Q: The target is a DUF86 domain-containing protein from Anaerolineae, possibly just one domain of it: MNERDKTRLADMLDAARTAVAFTVGRTRESLDSDLMFTFAAVRAIEIVGEAAAQVSQPAREQLNHIPWHNIIGMRNRIVHEYMNVDNDIVWEVLTRNLPFLIRQLEKFNSETDDIEPS

The starting binder is a nanobody, numbered sequentially along its chain: QVQLQESGGGLVQAGSSLRLACAATGSSLSSYSVGWYRQAPGKQRGMVAIISPRGFTFYADSVKGRFTISRDNAKNTVYLQMNSLKPEDTATYYCHAFGPGSGGESLLLYSYWGQGTQVTVSS

Predicted structure:
Amino acid sequence: MNERDKTRLADMLDAARTAVAFTVGRTRESLDSDLMFTFAAVRAIEIVGEAAAQVSQPAREQLNHIPWHNIIGMRNRIVHEYMNVDNDIVWEVLTRNLPFLIRQLEKFNSETDDIEPS
Amino acid sequence: QVQLQESGGGLVQAGSSLRLACAATGSSLSSYSVGWYRQAPGKQRGMVAIISPRGFTFYADSVKGRFTISRDNAKNTVYLQMNSLKPEDTATYYCHAFGPGSGGESLLLYSYWGQGTQVTVSS
Repeated sequence: MNERDKTRLADMLDAARTAVAFTVGRTRESLDSDLMFTFAAVRAIEIVGEAAAQVSQPAREQLNHIPWHNIIGMRNRIVHEYMNVDNDIVWEVLTRNLPFLIRQLEKFNSETDDIEPS
Repeated sequence: QVQLQESGGGLVQAGSSLRLACAATGSSLSSYSVGWYRQAPGKQRGMVAIISPRGFTFYADSVKGRFTISRDNAKNTVYLQMNSLKPEDTATYYCHAFGPGSGGESLLLYSYWGQGTQVTVSS
């Protein structure tokens, strides 16, 4: 795994952790009533997908438990036509998909010293 | 434990600039996300800006383009540069450090709040 891949994995982990932390003290309904929370969450999801898209194919094969296609495409699942946001999908990403991604990246880090934890 | 102290607030006229600082003691902020939140009387506390450990930034739409969050890990401090201030920006501004810290567990979330600094923007 090269240094560019290590950087992209660290960016994914950092953005994913930040996004999950937005949910502390919040509920699904917070996305409907707090547009700032919603847009920050969508931005963090975009950062994760953008970093994932730049991870090399060999690195993706080394981390084959990560659903790369789904992670790269998460923003497209949550944005409807005319840039409307599907808050049910946003909440699912924040509470299920990103915690799973975090666990996979942390497991890989603990098995190697190749990725510097933040 | 992390202790946060905000500074840089005050009374200014519309169109002015201020720079808020959030200085930490007790532990390094380098592994935390740090945010600025604000609360005006009678309103809920709302996010203004957040910066991740690796420097990704997040802004409320109402401040995007006018406010800039930054961090200086050597000084253990996070800044909020506030330009083109409006009366609507009047609030108590709070610093918030959060996240898993340096401990490694993704769902062990730490949360520390400062005491707040007042920003008042007159028309």

Where do they meet?

A: On a largely helical face of the target, with charged D11, D14, R17, R43 and E106 around T18, A21, F22, A40 and I47. The binder's CDR2 loop covers the area from D11 to F22 and from A40 to I47, while CDR3 reaches R17, A21, I102 and E106. Every structure and binding outcome here is a computational prediction, not a measurement.

Q: In the first trial, would G104→Y strengthen the modelled grip?

A: No, it is predicted to weaken it. The binder's G104, in CDR3, only brushes target R17 and E106, and the variant cannot be placed reliably. The loop may need glycine's flexibility or small size here.

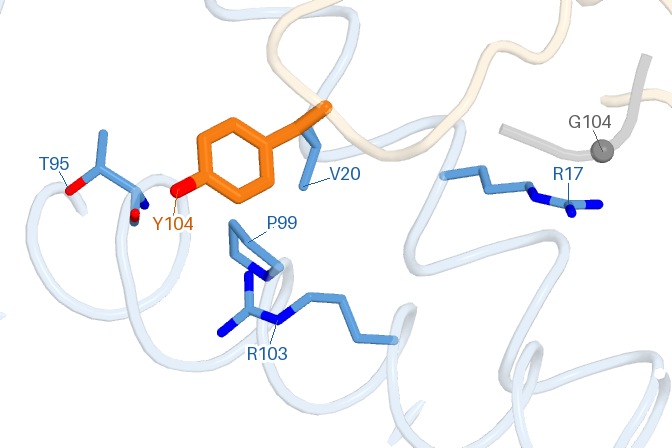
G104→Y laid onto the parent's pose near target R17, V20 and R103, with the old side chain gray, the new one orange and target residues blue. Here and below, any dashes link polar atoms that lie close in one sampled model; only those that persist from model to model count as bonds in the text.

Q: Is F56→M + E105→P an improvement or a regression over the parent sequence, the best design so far?

A: A large predicted regression. F56 in CDR2 rests against target D11 and I47, while E105 in CDR3 grazes target E106. No dependable pose emerges, and either losing the ring or stiffening the loop could be responsible.

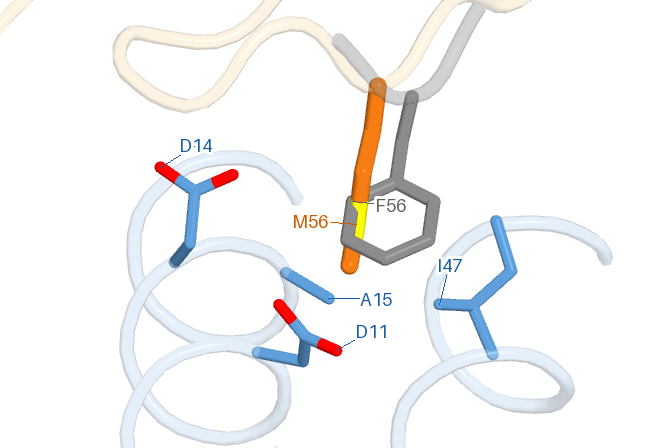
F56→M with target D11, D14, A15 and I47.

Q: What happens to predicted binding with F58→W + L109→N?

A: It likely goes down. F58 in CDR2 sits among target T18, F22, A40, R43, A44 and I47, and L109 in CDR3 touches target A21. The variant's placement is uncertain. Tryptophan may be too bulky, or asparagine too polar.

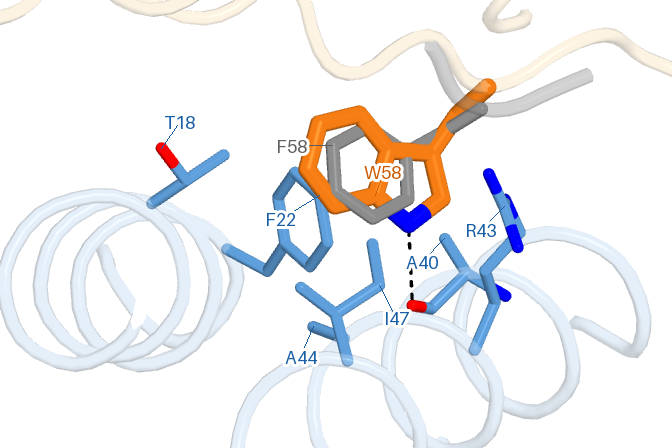
F58→W with target T18, F22, A40, R43, A44 and I47.

Q: Characterise the effect of F98→M + G104→R.

A: Very unfavourable: computed binding suffers badly. In CDR3, F98 leans on target A21, and G104 lies near target R17. Arginine might repel R17, and methionine lacks the ring's flat surface, but without a trustworthy pose both ideas are conjecture.

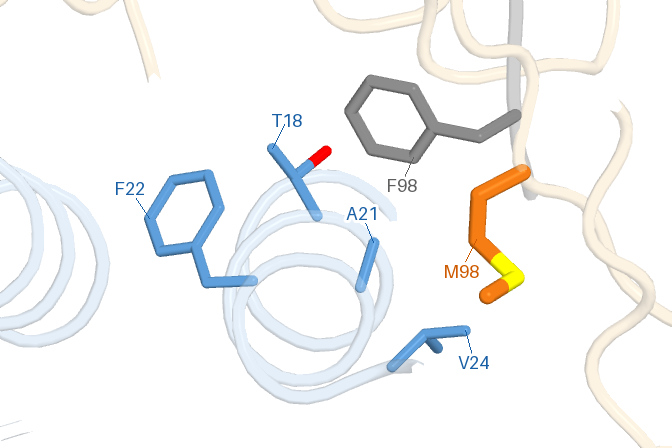
F98→M with target T18, A21, F22 and V24.

Q: Rate P53→A + P100→V: helps, hurts, or neutral?

A: It is predicted to help greatly, and this becomes the parent sequence. The prolines simply rest against target D14 and R17. Now A53 in CDR2 makes a backbone hydrogen bond to D14, and V100 in CDR3 makes one to R17 while nestling against R17 and A21. Proline has no backbone NH, so replacing it plausibly allows these bonds, though neither mutation can be credited alone. The binder's L107 also gains target P99 and I102, and its M47 gains target A40, while its S106 loses hydrogen bonds to target E106 and its D61 leaves target F39.

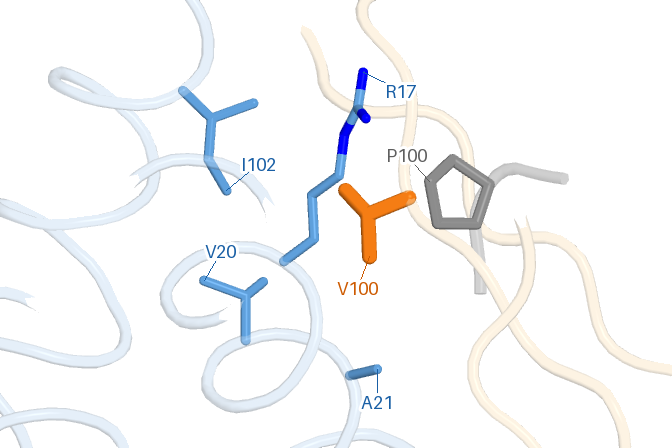
P100→V with target R17, V20, A21 and I102.

Q: Would S31→A strengthen the grip?

A: No, predicted binding stays roughly where it was, and the parent sequence is kept. Neither serine nor alanine at this CDR1 position touches the target consistently.

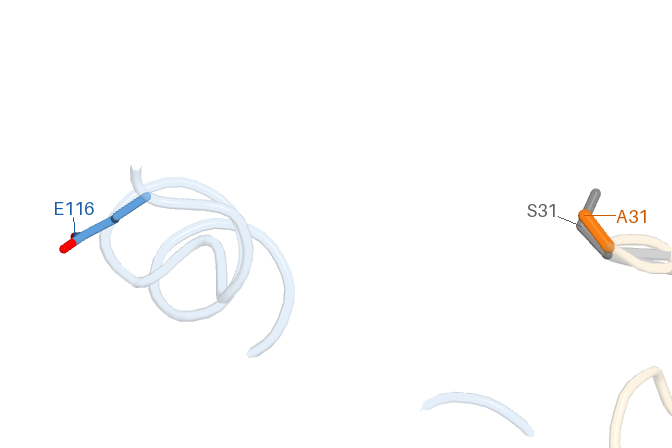
S31→A with target E116.

Q: Is I50→L + G104→A an improvement or a regression?

A: A regression, by prediction. I50 in CDR2 sits firmly against target F22, whereas leucine only skims T18 and F22, so the branching of the side chain may matter. A104 loses glycine's faint touch on target R103, and the binder's M47 leaves target A40.

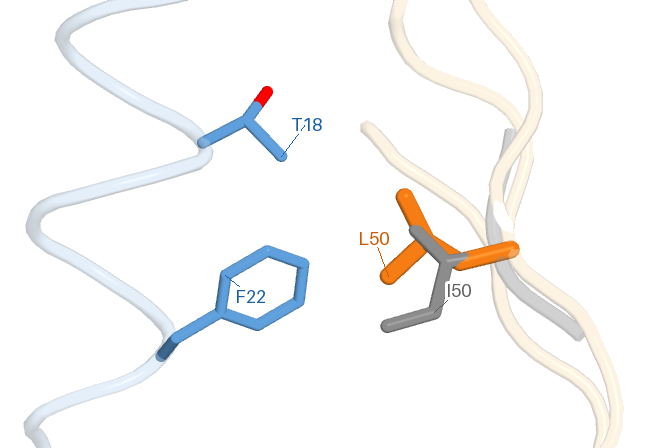
I50→L with target T18 and F22.

Q: What happens with I50→F + F58→L?

A: Predicted binding falls sharply. F50 reaches target T18 as well as F22, but L58 keeps only F22, A40 and R43, giving up T18, A44 and I47. The binder's T57 loses a backbone hydrogen bond to target R43, and its F56 trades target D11 for T18. Moving the ring may unsettle how CDR2 sits.

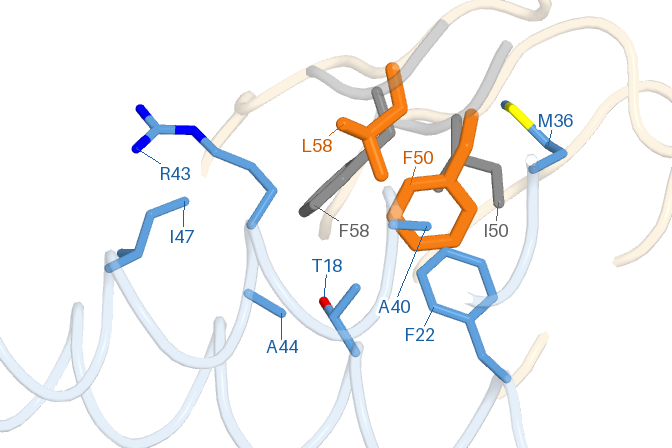
I50→F + F58→L with target T18, F22, A40, R43, A44 and I47.

Q: Characterise the effect of S33→G + V100→L.

A: Unfavourable: modelled binding suffers. Glycine removes the hydroxyl of S33 in CDR1, and its hydrogen bond to target T18 disappears. L100 stays bonded to target R17 but shifts from A21 to V20. Either change could explain the decline.

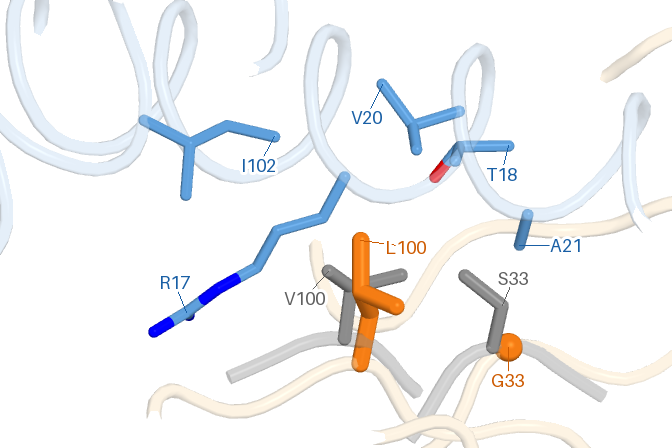
S33→G + V100→L with target R17, T18, V20 and A21.

Q: Rate S33→Y + T57→V.

A: It is expected to hurt badly. The binder's S33 hydrogen-bonds to target T18, and its T57 to target R43 through the backbone. The variant has no reliable pose. Valine could in principle keep a backbone bond, so crowding by tyrosine is a reasonable but unproven suspect.

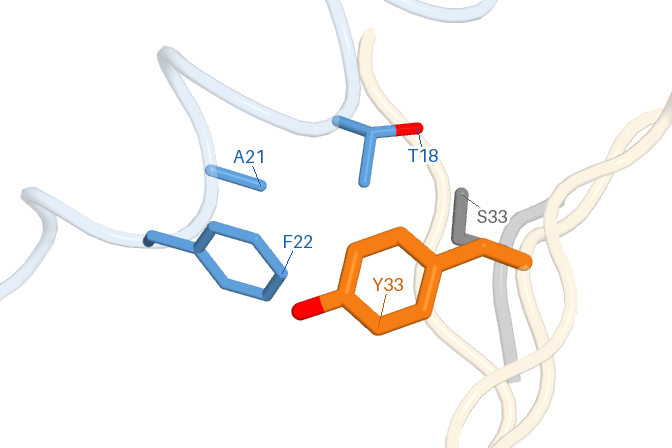
S33→Y with target T18, A21 and F22.

Q: Would R54→Y + V100→E strengthen the grip?

A: No, the predicted grip is much weaker. R54 in CDR2 lies along target A10, D11 and D14, with a salt bridge to D11 and a backbone hydrogen bond to D14. Tyrosine cannot form that salt bridge, and glutamate brings charge to valine's spot beside target A21. Both may contribute, but the pose is too uncertain to tell.

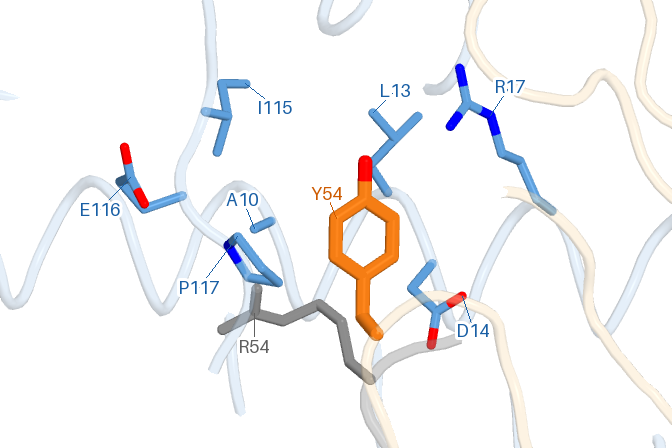
R54→Y with target A10, L13, D14 and R17.

Q: Is S52→N an improvement or a regression?

A: A severe predicted regression, from this mutation alone. S52 in CDR2 hydrogen-bonds to target D14. Asparagine can also donate hydrogen bonds, yet the variant finds no convincing position, which suggests that the longer amide fits poorly where a short hydroxyl serves.

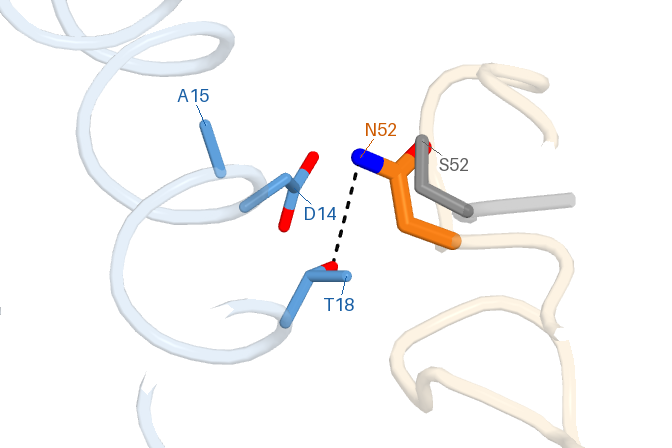
S52→N with target D14, A15 and T18.

Q: What happens with S52→T + S102→A?

A: Predicted binding likely stays put, so the parent sequence is unchanged. T52 keeps the hydrogen bond to target D14 and adds contact with T18, consistent with a short hydroxyl suiting this spot. A102 in CDR3 retains serine's backbone bond to target E106. The binder's F58 loses target T18 and I47, perhaps offsetting any gain.

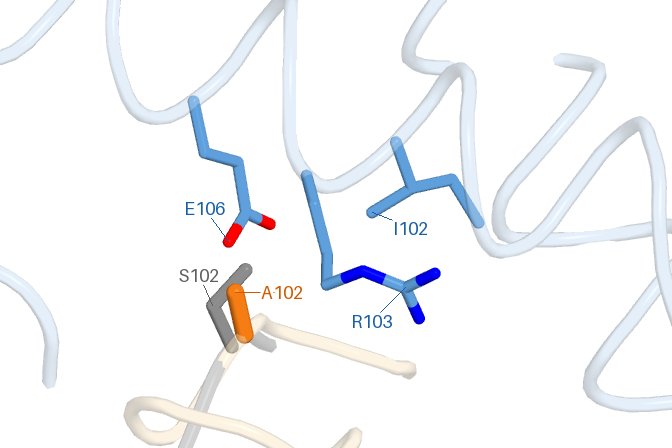
S102→A with target I102, R103 and E106.

Q: Characterise the effect of R54→Q + V100→Y.

A: Strongly unfavourable in the prediction, with no credible pose. Glutamine lacks the charge for R54's salt bridge to target D11, and tyrosine may be too large for valine's place against target R17 and A21. Their separate effects are unknown.

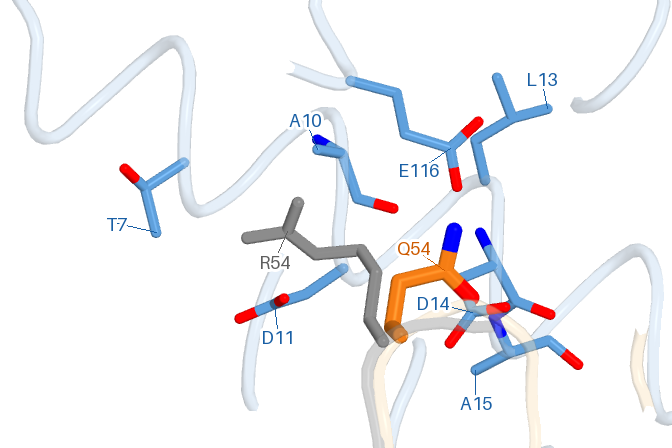
R54→Q laid onto the parent's pose near target A10, D11 and D14.

Q: Rate V100→I + S102→M.

A: It hurts predicted binding. Like leucine, I100 keeps the backbone bond to target R17 but exchanges A21 for V20. M102 lies against target R103 and E106, yet loses serine's backbone bond to E106. Larger side chains may nudge CDR3 out of position.

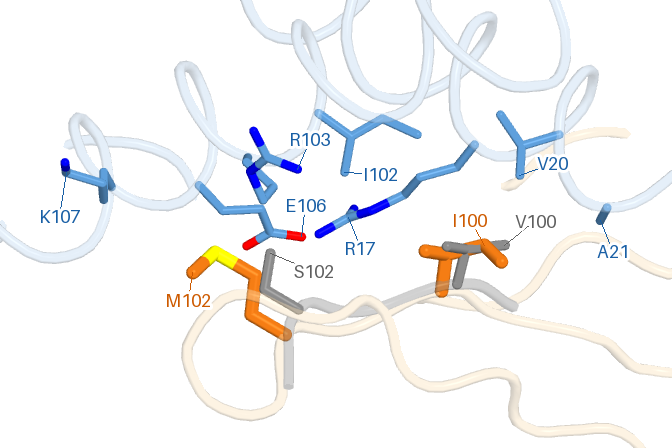
V100→I + S102→M with target R17, V20, A21, R103 and E106.

Q: Would F58→D + F98→L strengthen the grip?

A: No, it is predicted to weaken it greatly, and the binder's position becomes unclear. Although target R43 is near, aspartate would put a charge among F22, A40 and I47, which is probably costly. Leucine also removes the ring resting on target A21.

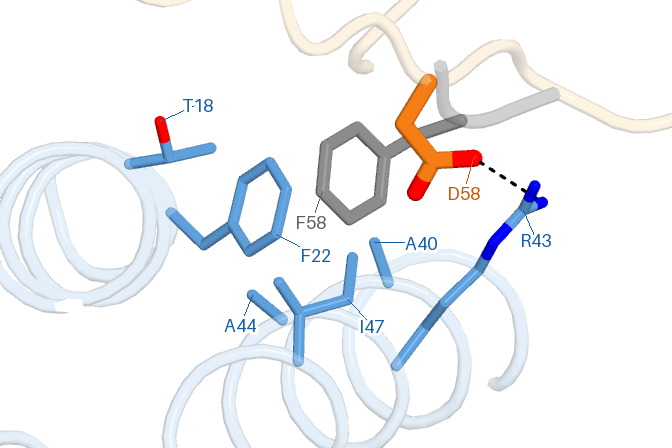
F58→D with target F22, A40, R43, A44 and I47.

Q: Is G101→V an improvement or a regression?

A: A predicted improvement, and the new parent sequence. G101 in CDR3 grazes target E106, and valine only lightly touches E106 and R17. These contacts hardly explain the gain; valine may instead steady the loop.

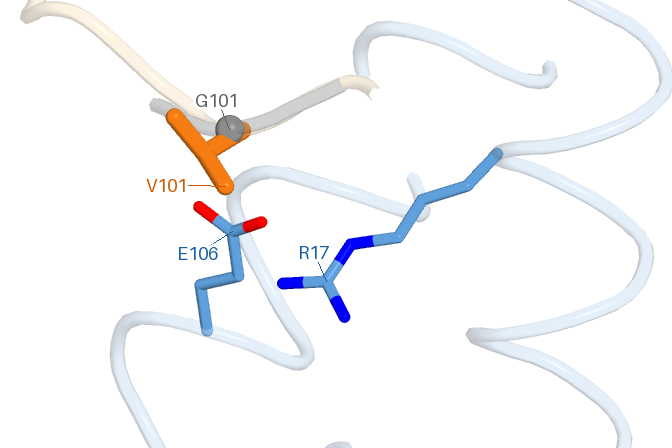
G101→V with target R17 and E106.

Q: What happens with F58→I + G99→L?

A: Predicted binding goes up, and both mutations are carried forward. I58 keeps target F22, A40 and R43 and adds F39, releasing T18, A44 and I47. The binder's F56 moves from target D11 onto D14, A15 and T18, perhaps using the vacated space. L99 in CDR3 brushes target R17, where glycine had no lasting contact. The binder's A60 loses target M36, and its S102 loses a hydrogen bond to target E106 while keeping the backbone one. Neither mutation can claim the gain alone, but position 58 evidently need not be aromatic.

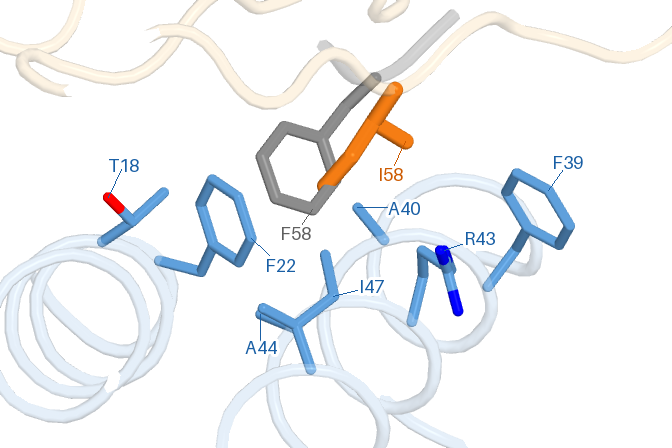
F58→I with target T18, F22, F39, A40, R43 and I47.

Q: Which design is best overall?

A: The one carrying P53→A + F58→I + G99→L + P100→V + G101→V. It is predicted to bind far better than the start, with a confidently modelled interface: QVQLQESGGGLVQAGSSLRLACAATGSSLSSYSVGWYRQAPGKQRGMVAIISARGFTIYADSVKGRFTISRDNAKNTVYLQMNSLKPEDTATYYCHAFLVVSGGESLLLYSYWGQGTQVTVSS

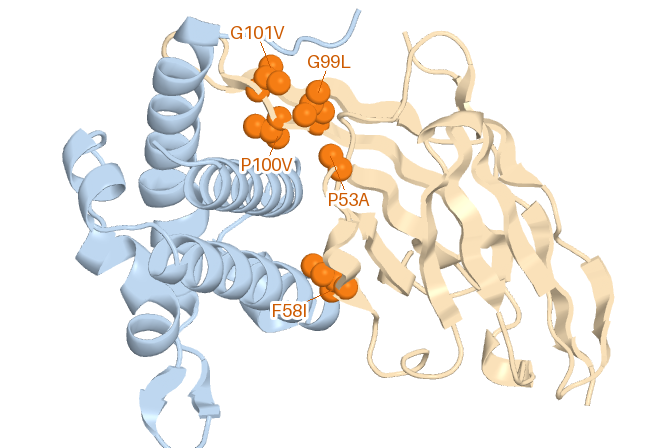
The final complex, with the target pale blue, the binder pale orange and side chains that differ from the start as orange spheres.

Q: What does this target want from a binder?

A: Around target D11, D14 and T18, the predictions favour precise polar contacts: arginine at binder position 54, serine or threonine at 52, serine at 33, and alanine's available backbone at 53. Across target T18, A21, F22, A40 and I47, they favour hydrophobic cover from the binder's I50, F56, I58 and F98. In CDR3, they favour valine at 100 and 101, a small residue at 102 bonding through its backbone to target E106, and leucines at 107 and 109 against target P99, I102 and V24.

The clearest things to avoid are asparagine at 52 and tyrosine at 104. Designs that keep the prolines at 53 and 100, replace R54 or G104, put a charge at 58, or enlarge 33 or 100 beyond the final design's residues also fare worse in the predictions, though most of that evidence comes from paired mutations.